# A minibinder on the sheet of TATA-box binding protein

The starting design was an 84-residue minibinder set against TATA-box binding protein from lamiids, possibly a single domain of it.

Target: MWMYQWIASCFWNIVSTVNLDCNLDLKAIALQARNAEYNPKRFAAVIMRIREPKTTALIFASGKMVCTRAKSEEQSRLAARKYARIIQKLGFPAKFKDFKIQNIVGSCDVKFPIKLNLRVWLILMVHFQVMNQNSFLD

Starting design: QRIHFFFFPDDHAAVLVPLPNDKDGRVEAILEVFRRMGFDVTKEDIRKLFDDDDDDDDDEGLAIFAAKVAIRYQEYKEALKKRQ

The two are predicted to dock like this:
Amino acid sequence: MWMYQWIASCFWNIVSTVNLDCNLDLKAIALQARNAEYNPKRFAAVIMRIREPKTTALIFASGKMVCTRAKSEEQSRLAARKYARIIQKLGFPAKFKDFKIQNIVGSCDVKFPIKLNLRVWLILMVHFQVMNQNSFLD
Amino acid sequence: QRIHFFFFPDDHAAVLVPLPNDKDGRVEAILEVFRRMGFDVTKEDIRKLFDDDDDDDDDEGLAIFAAKVAIRYQEYKEALKKRQ
């Protein structure tokens, strides 16, 4: 799955989404949960955190939730289920619909400088269709 | 040199963004990522994500940014479906 030794020293961040399939009162969640922040002037989601797995969730009034900071799909799914249960305990009829890994974001140090340009995709050495996505443009 | 990568398994796609040492260069690099994904964003939108935080080791800052990228990417894909 992972390509080179220099990538093996990377920092990893797995982002997943799940649909709680119910509308949420974000002000109520922020008032009732001790691990939640809500500042609608800055961002339209409740930011909630748990320690195990150590993750951060973005919870939207529509019932959509984004789980980030997980280091594996297993941890991401486990954390997302814990957040859903917290929402259920607050009195919302939360489901766990359509859990999905959306993106994997990482950073790594390379031994040589890479110029800023439009052609910096080969370093991952994975079998996927970056060129097909570019050819999809109108 | 430090490189950020964004891998989207569902679309079999990856974008790599070399991060320069200066703040203006970081803003430009991230703006280019959004433009490649088809997002209509401004430089000010990107600056707001990073104005208060220069800590490259801030695990949560990068994680929240990655979550915002996922949200914008889903909005972009949804907009494409409505155009058919």

The binder's strand 1 extended the target's sheet, with Q1, I3, F5 and F7 pairing backbone to backbone with target V110, C108, G106 and I104. Strand 2 rested on a helical face around target W121, L124 and F128. Helix 3 crossed the sheet, setting binder E60 between target R49 and R69, and binder A67 and I71 on hydrophobic residues.

Every structure here was modelled and every binding outcome predicted from its interface, with nothing measured. Each variant was compared with the reference, the best design up to that point. Changed positions always belong to the binder.

## The paired strand and helix 3

Changing F to Y at position 5 and F to D at position 8 appeared, in the prediction, to impair binding. F5 had lain against target G106 and F8 against target N103, but the variant found no reliable placement. Trading a packing ring for a charge may have been costly, although the changes could not be separated.

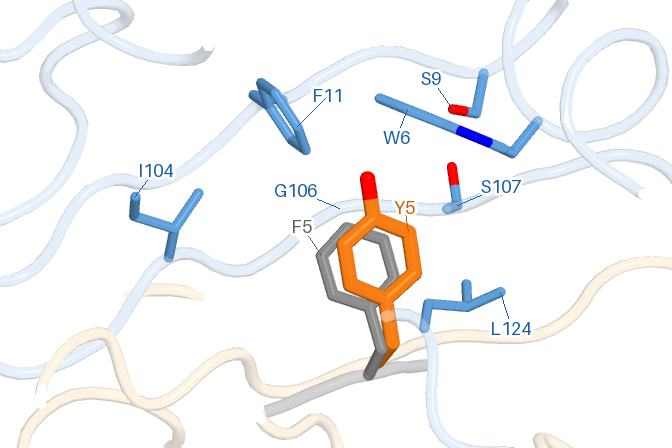
F to Y at position 5 near target I104, G106 and L124, with the old side chain gray, the new one orange and target residues blue. In every panel, a dashed line is a polar contact in that particular model; the text goes by what most predictions agree on, which may be fewer bonds.

The next variant carried P to I at position 20, E to L at 60 and A to N at 67, and the predicted verdict was an impaired binder. Its pose was uncertain. Leucine could not replace the salt bridges from E60 to target R49 and R69, and asparagine brought a polar group where A67 had met target L58 and V66. P20 had made no lasting contact.

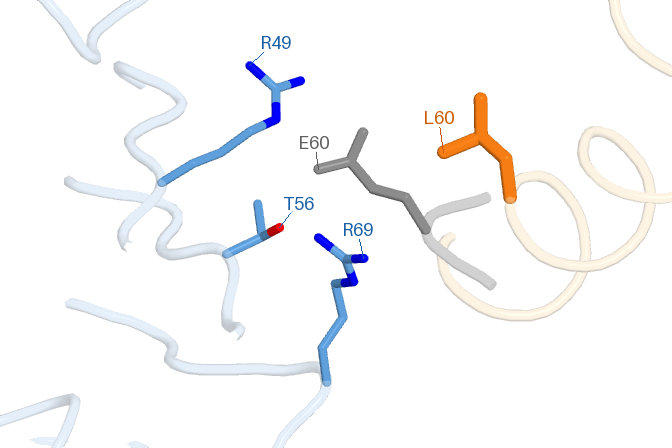
E to L at position 60 near target R49, T56 and R69, with the variant laid onto the earlier pose.

Following A to L at position 13 and A to R at 63, the binder was expected to bind less tightly. No dependable pose emerged. A13 had stood clear of the target, whereas A63 had sat against target T68 and R69, where a long cation would plausibly meet crowding and repulsion.

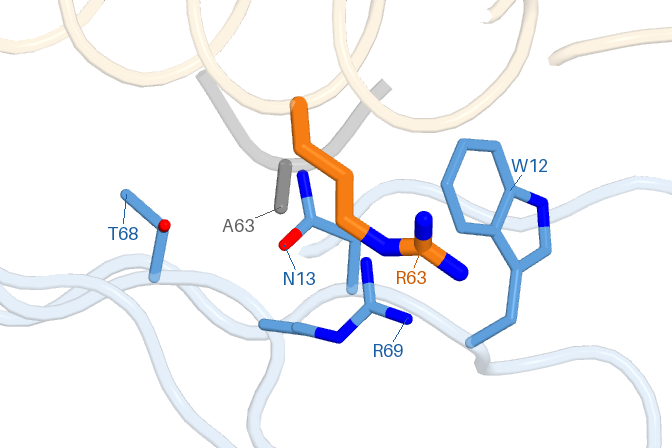
A to R at position 63 near target N13, T68 and R69.

Relative to the reference, F to N at position 5, P to V at 18 and L to V at 80 seemed to disfavor the modelled complex. The new placement was doubtful. F5 had covered target G106 and P18 had touched target L116, while L80 had no steady partner. Losing the aromatic surface was one possible cause.

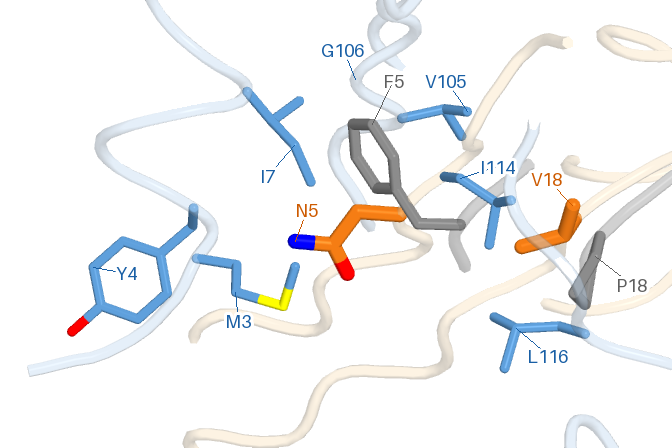
F to N at position 5 and P to V at 18, with target V105, G106, I114 and L116.

Changing H to W at position 12 and A to Y at 67 was predicted to be unfavorable for binding. Again the complex could not be placed with confidence. H12 had only grazed target Q129, but A67 had fitted against target L58, V66 and T68, a space probably too shallow for tyrosine.

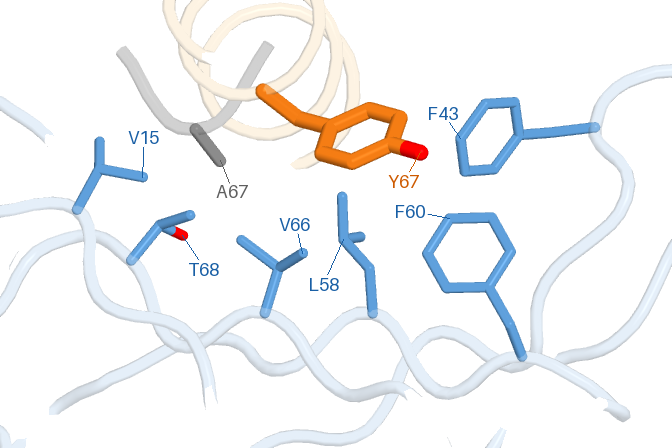
A to Y at position 67 near target L58, F60, V66 and T68.

## Position 7 and the helical face

For F to Y at position 7, A to G at 14 and L to M at 62, the computed binding outlook was positive. Y7 kept the pairing with target I104, exchanged target F128 for W121, M125 and F136, and hydrogen-bonded to the F136 backbone, a bond that a phenylalanine side chain cannot make. G14 gave up the contact A14 had made with target F128, M62 stayed marginal, and binder F5 reached target M125. The hydroxyl may have helped, though it was not tested alone. This variant became the reference.

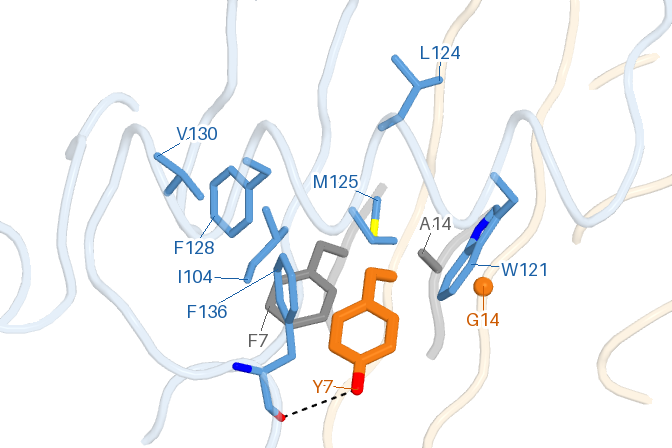
F to Y at position 7 and A to G at 14, with target I104, W121, M125, F128 and F136.

Changing Y back to F at position 7, with E to Y at 60, appeared to impair predicted binding. The pose was unresolved. The variant lacked both the hydroxyl that had reached target F136 and the carboxylate that had engaged target R49 and R69, and either loss could have mattered.

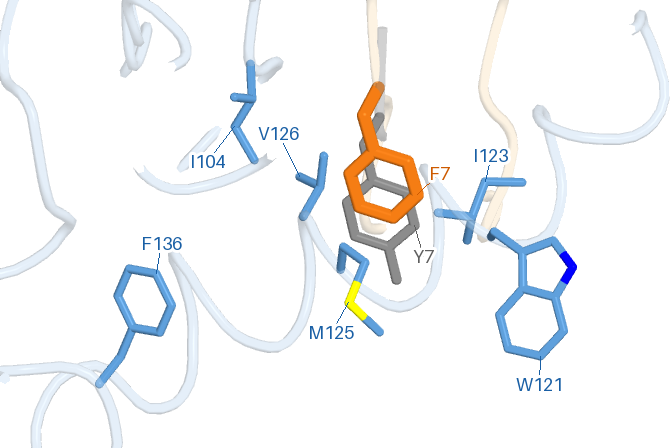
Y to F at position 7 near target I104, W121, M125 and F136.

## The charged patches and strand 1

For D to E at position 59 with A to G at 63, the predicted verdict was an improved binder. E59 preserved the salt bridge to target R69. G63 lost its packing on target T68 and R69 but kept the backbone hydrogen bond to T68. Binder D53 gained a salt bridge to target R42 and binder A70 met target V15, suggesting that the helix had settled slightly differently. Both changes were carried forward.

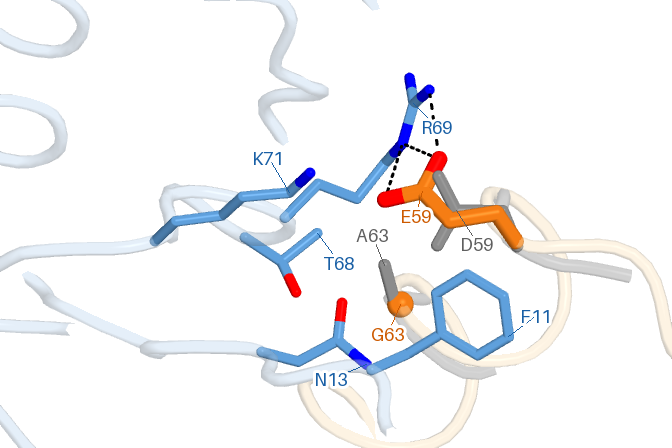
A to G at position 63 and D to E at 59, with target T68, R69 and K71.

Following Q to P at position 1 and F to Y at 5, the binder was expected to bind about as tightly as the reference. P1 still paired with target V110 but lost the hydrogen bond to the target I114 backbone. Y5 stayed paired with target G106 and packed on L122 and M125, leaving W12 and L124. With the backbone pairing intact, the exchanges seemed tolerated, but neither was kept.

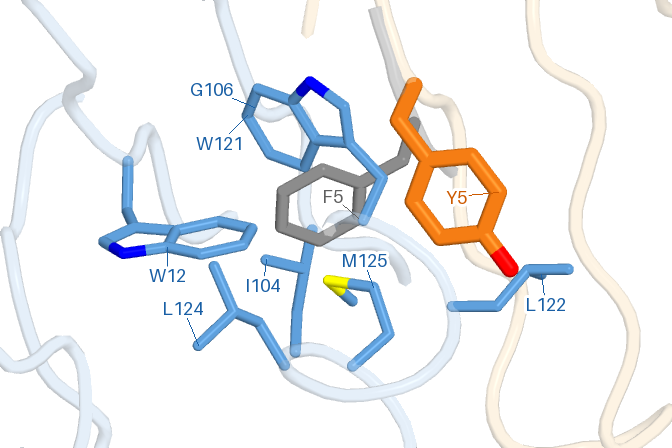
F to Y at position 5 near target G106, L122, L124 and M125.

Relative to the reference, D to N at position 10 and E to K at 59 seemed to disfavor the computed complex. N10 traded a salt bridge with target K100 for packing there and a hydrogen bond to the target I101 backbone. K59 lost target R69, and binder E60 let go of target R49 and T56. Removing acids opposite basic residues was the likely cost.

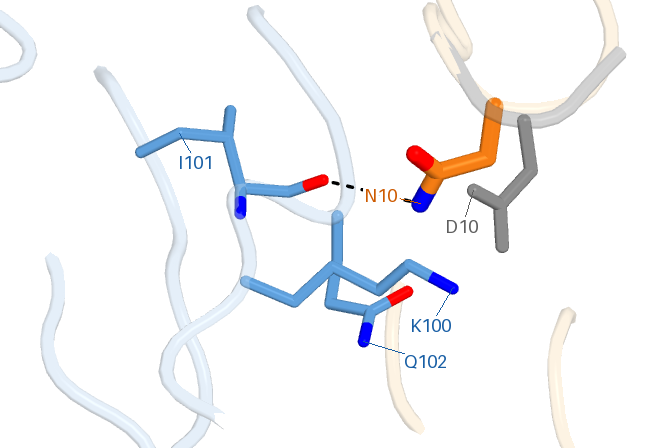
D to N at position 10 near target K100, I101 and Q102.

Changing F to Y at position 5 and E to K at 60 was predicted to be strongly unfavorable. Y5 remained paired with target G106 and packed on M125 and F128, whereas K60 lost the hold of E60 on target R49, T56 and R69. Since Y5 had appeared in a neutral variant, the charge reversal was the stronger suspect.

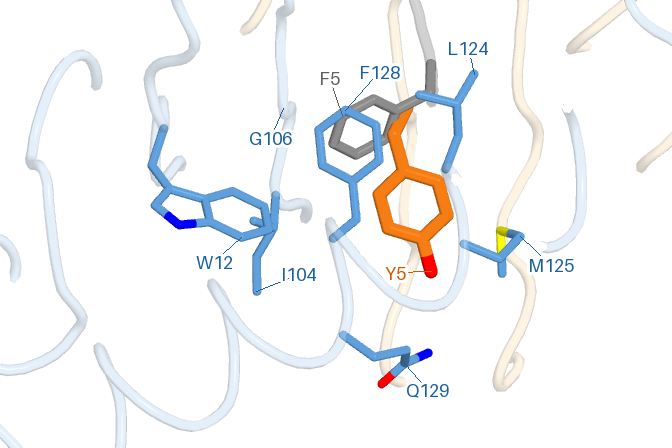
F to Y at position 5 near target G106, M125 and F128.

## The head of strand 1 and the sheet face

For I to L at position 3 and F to L at 65, the predicted outlook was positive. L3 kept its pairing with target C108 and its packing on L116, but left V110. Position 65 had no steady contact in either form. Elsewhere, binder F5 gained target F128, binder L16 gained target L124, and binder A66 hydrogen-bonded to target N103, while other packing lapsed. The changed residues' own contacts did not explain the gain. This variant became the reference.

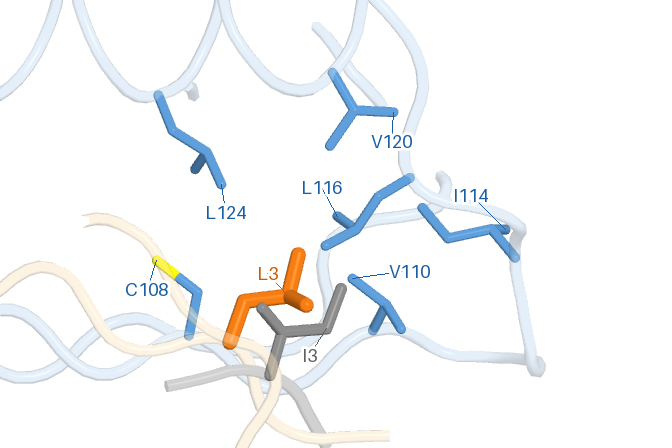
I to L at position 3 near target C108, V110, L116 and L124.

Changing R to K at position 2, H to F at 12 and K to I at 68 appeared to impair predicted binding severely. K2 failed to keep the salt bridge to target D109, F12 remained unengaged, and I68 still touched target F43. The pose shifted, and binder H4 lost its hydrogen bond to target S107. Arginine's broader, longer-reaching charged group may have helped to hold the strand.

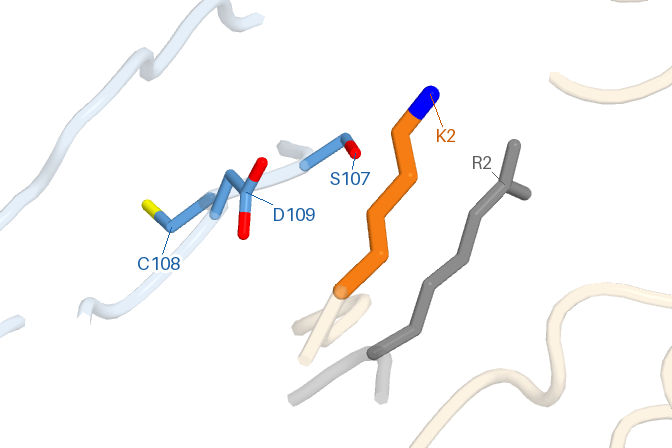
R to K at position 2 near target S107, C108 and D109.

Another variant combined F to L at position 6, H to Q at 12, E to D at 59 and E to D at 60, and the predicted verdict was a greatly impaired binder. L6 only brushed target V105, on which F6 had packed, and Q12 found no partner. D59 kept target R69 but lost K71, while D60 kept its salt bridges without the accompanying packing. Charge alone was apparently insufficient, and shorter side chains may have loosened the fit.

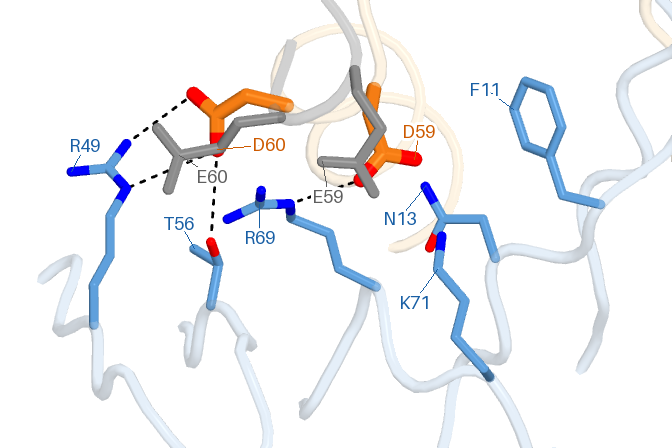
E to D at positions 59 and 60 near target R49, T56, R69 and K71.

Following Q to F at position 1, L to Y at 3, H to L at 12 and R to W at 36, the binder was expected to bind about as tightly as before. In a shifted pose, F1 packed on target F112 and P113, Y3 on V110 and I114, and L12 on H127, while W36 made no stable contact. Binder F5 left target M125 and F128, so gains and losses may have cancelled. The reference stood.

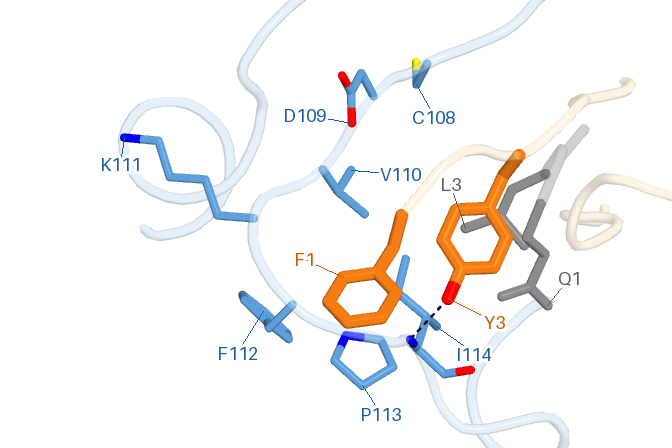
L to Y at position 3 and Q to F at 1, with target V110, F112, P113 and I114.

Relative to the reference, F to Y at position 6 and A to L at 70 seemed to disfavor the modelled complex strongly. Y6 still met target V105, and L70 packed on target V15 and Q102, which A70 had only skimmed. However, binder E60 lost its salt bridge to target R69 and binder A66 its bond to target N103. The added bulk may have lifted the helix.

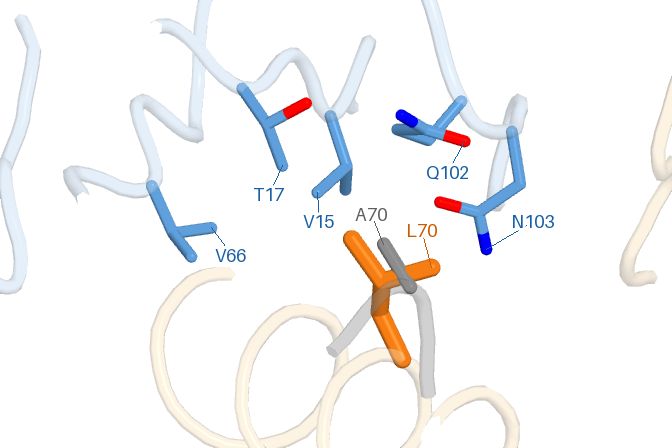
A to L at position 70 near target V15, Q102 and N103.

## The flanks of the interface

Changing F to Y at position 5, D to E at 52, I to L at 71 and Q to I at 74 was predicted to be favorable. Y5 retained target M125 and F128, L71 retained target F60 and V66, and position 52 stayed free. I74 packed on target Q102 without the former hydrogen bond. Better hydrophobic fit was possible, but no new contact accounted for the result. All four changes entered the reference.

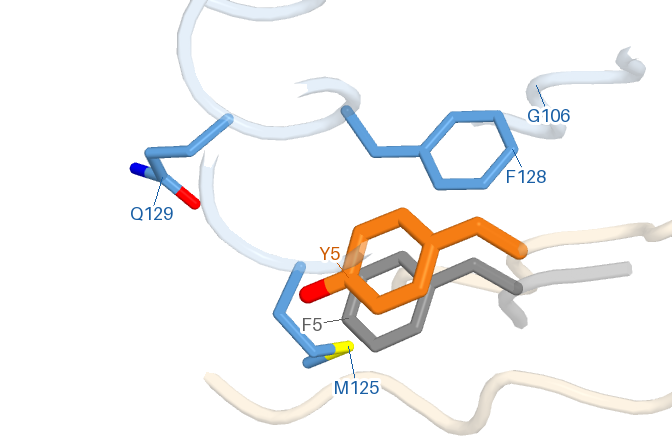
F to Y at position 5 near target G106, M125, F128 and Q129.

For P to F at position 9, D to E at 10 and E to A at 59, the computed outlook was strongly negative. F9 added packing on target I101, N103, I104 and F136, and A59 touched target F11 and N13. Yet E10 lost target K100, and A59 could not bridge to target R69 and K71. The new packing apparently failed to repay the lost charge pairs.

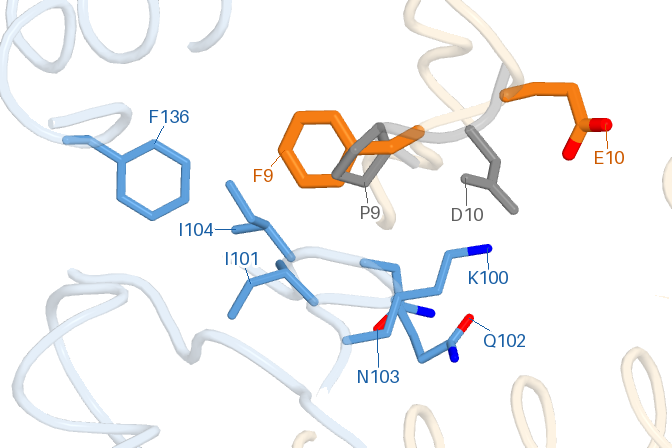
P to F at position 9 and D to E at 10, with target K100, I101, N103 and F136.

Changing R to Y at position 2 and G to W at 14 appeared to impair predicted binding greatly. Y2 lay against target C108 and D109 without a salt bridge, and W14, replacing an unengaged glycine, scarcely reached target W121. The missing charge pair was a plausible cause, though the tryptophan could also have strained the binder.

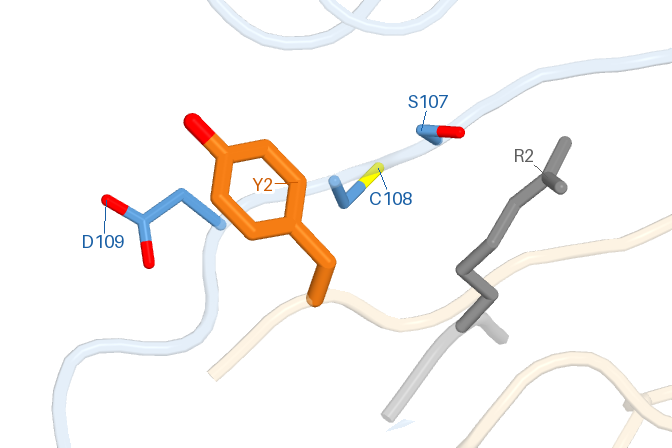
R to Y at position 2 near target S107, C108 and D109, with the old binder laid onto the new pose.

## The assembled interface

The best design was the variant that introduced L71 and I74. It was predicted to bind far better than the starting design, with a confidently modelled interface.

Final design: QRLHYFYFPDDHAGVLVPLPNDKDGRVEAILEVFRRMGFDVTKEDIRKLFDEDDDDDDEEGMGILAAKVALRYIEYKEALKKRQ

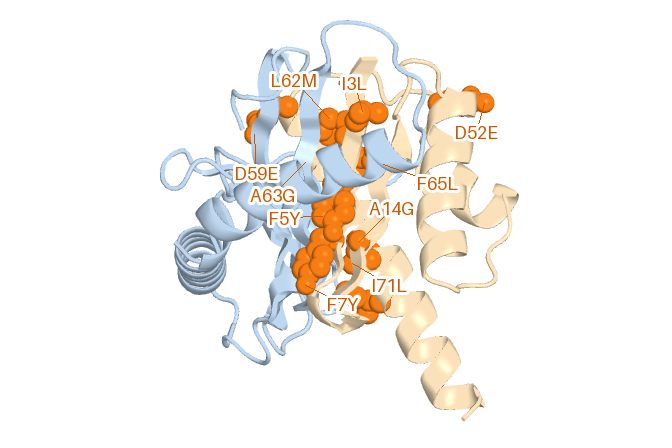
The final complex, with the target pale blue, the binder pale orange and side chains that differ from the start as orange spheres.

Because changes always came in groups, the preferences at single positions remained inferences. The predictions favored a strand paired with target I104 through V110, carrying a hydrophobic residue at position 3, an aromatic at 5, phenylalanine at 6 and tyrosine at 7, with binder L16 covering the helical face. Around that strand they favored matched charges of suitable length: binder R2 for target D109, binder D10 for target K100, and binder E59 and E60 for target R49, R69 and K71.

On helix 3, the predictions favored small residues at positions 63, 67 and 70, followed by aliphatic ones at 71 and 74. They argued against bulk where the helix lay closest to the sheet, against removing, shortening or reversing its acids at 59 and 60, and against giving up a salt bridge for extra packing.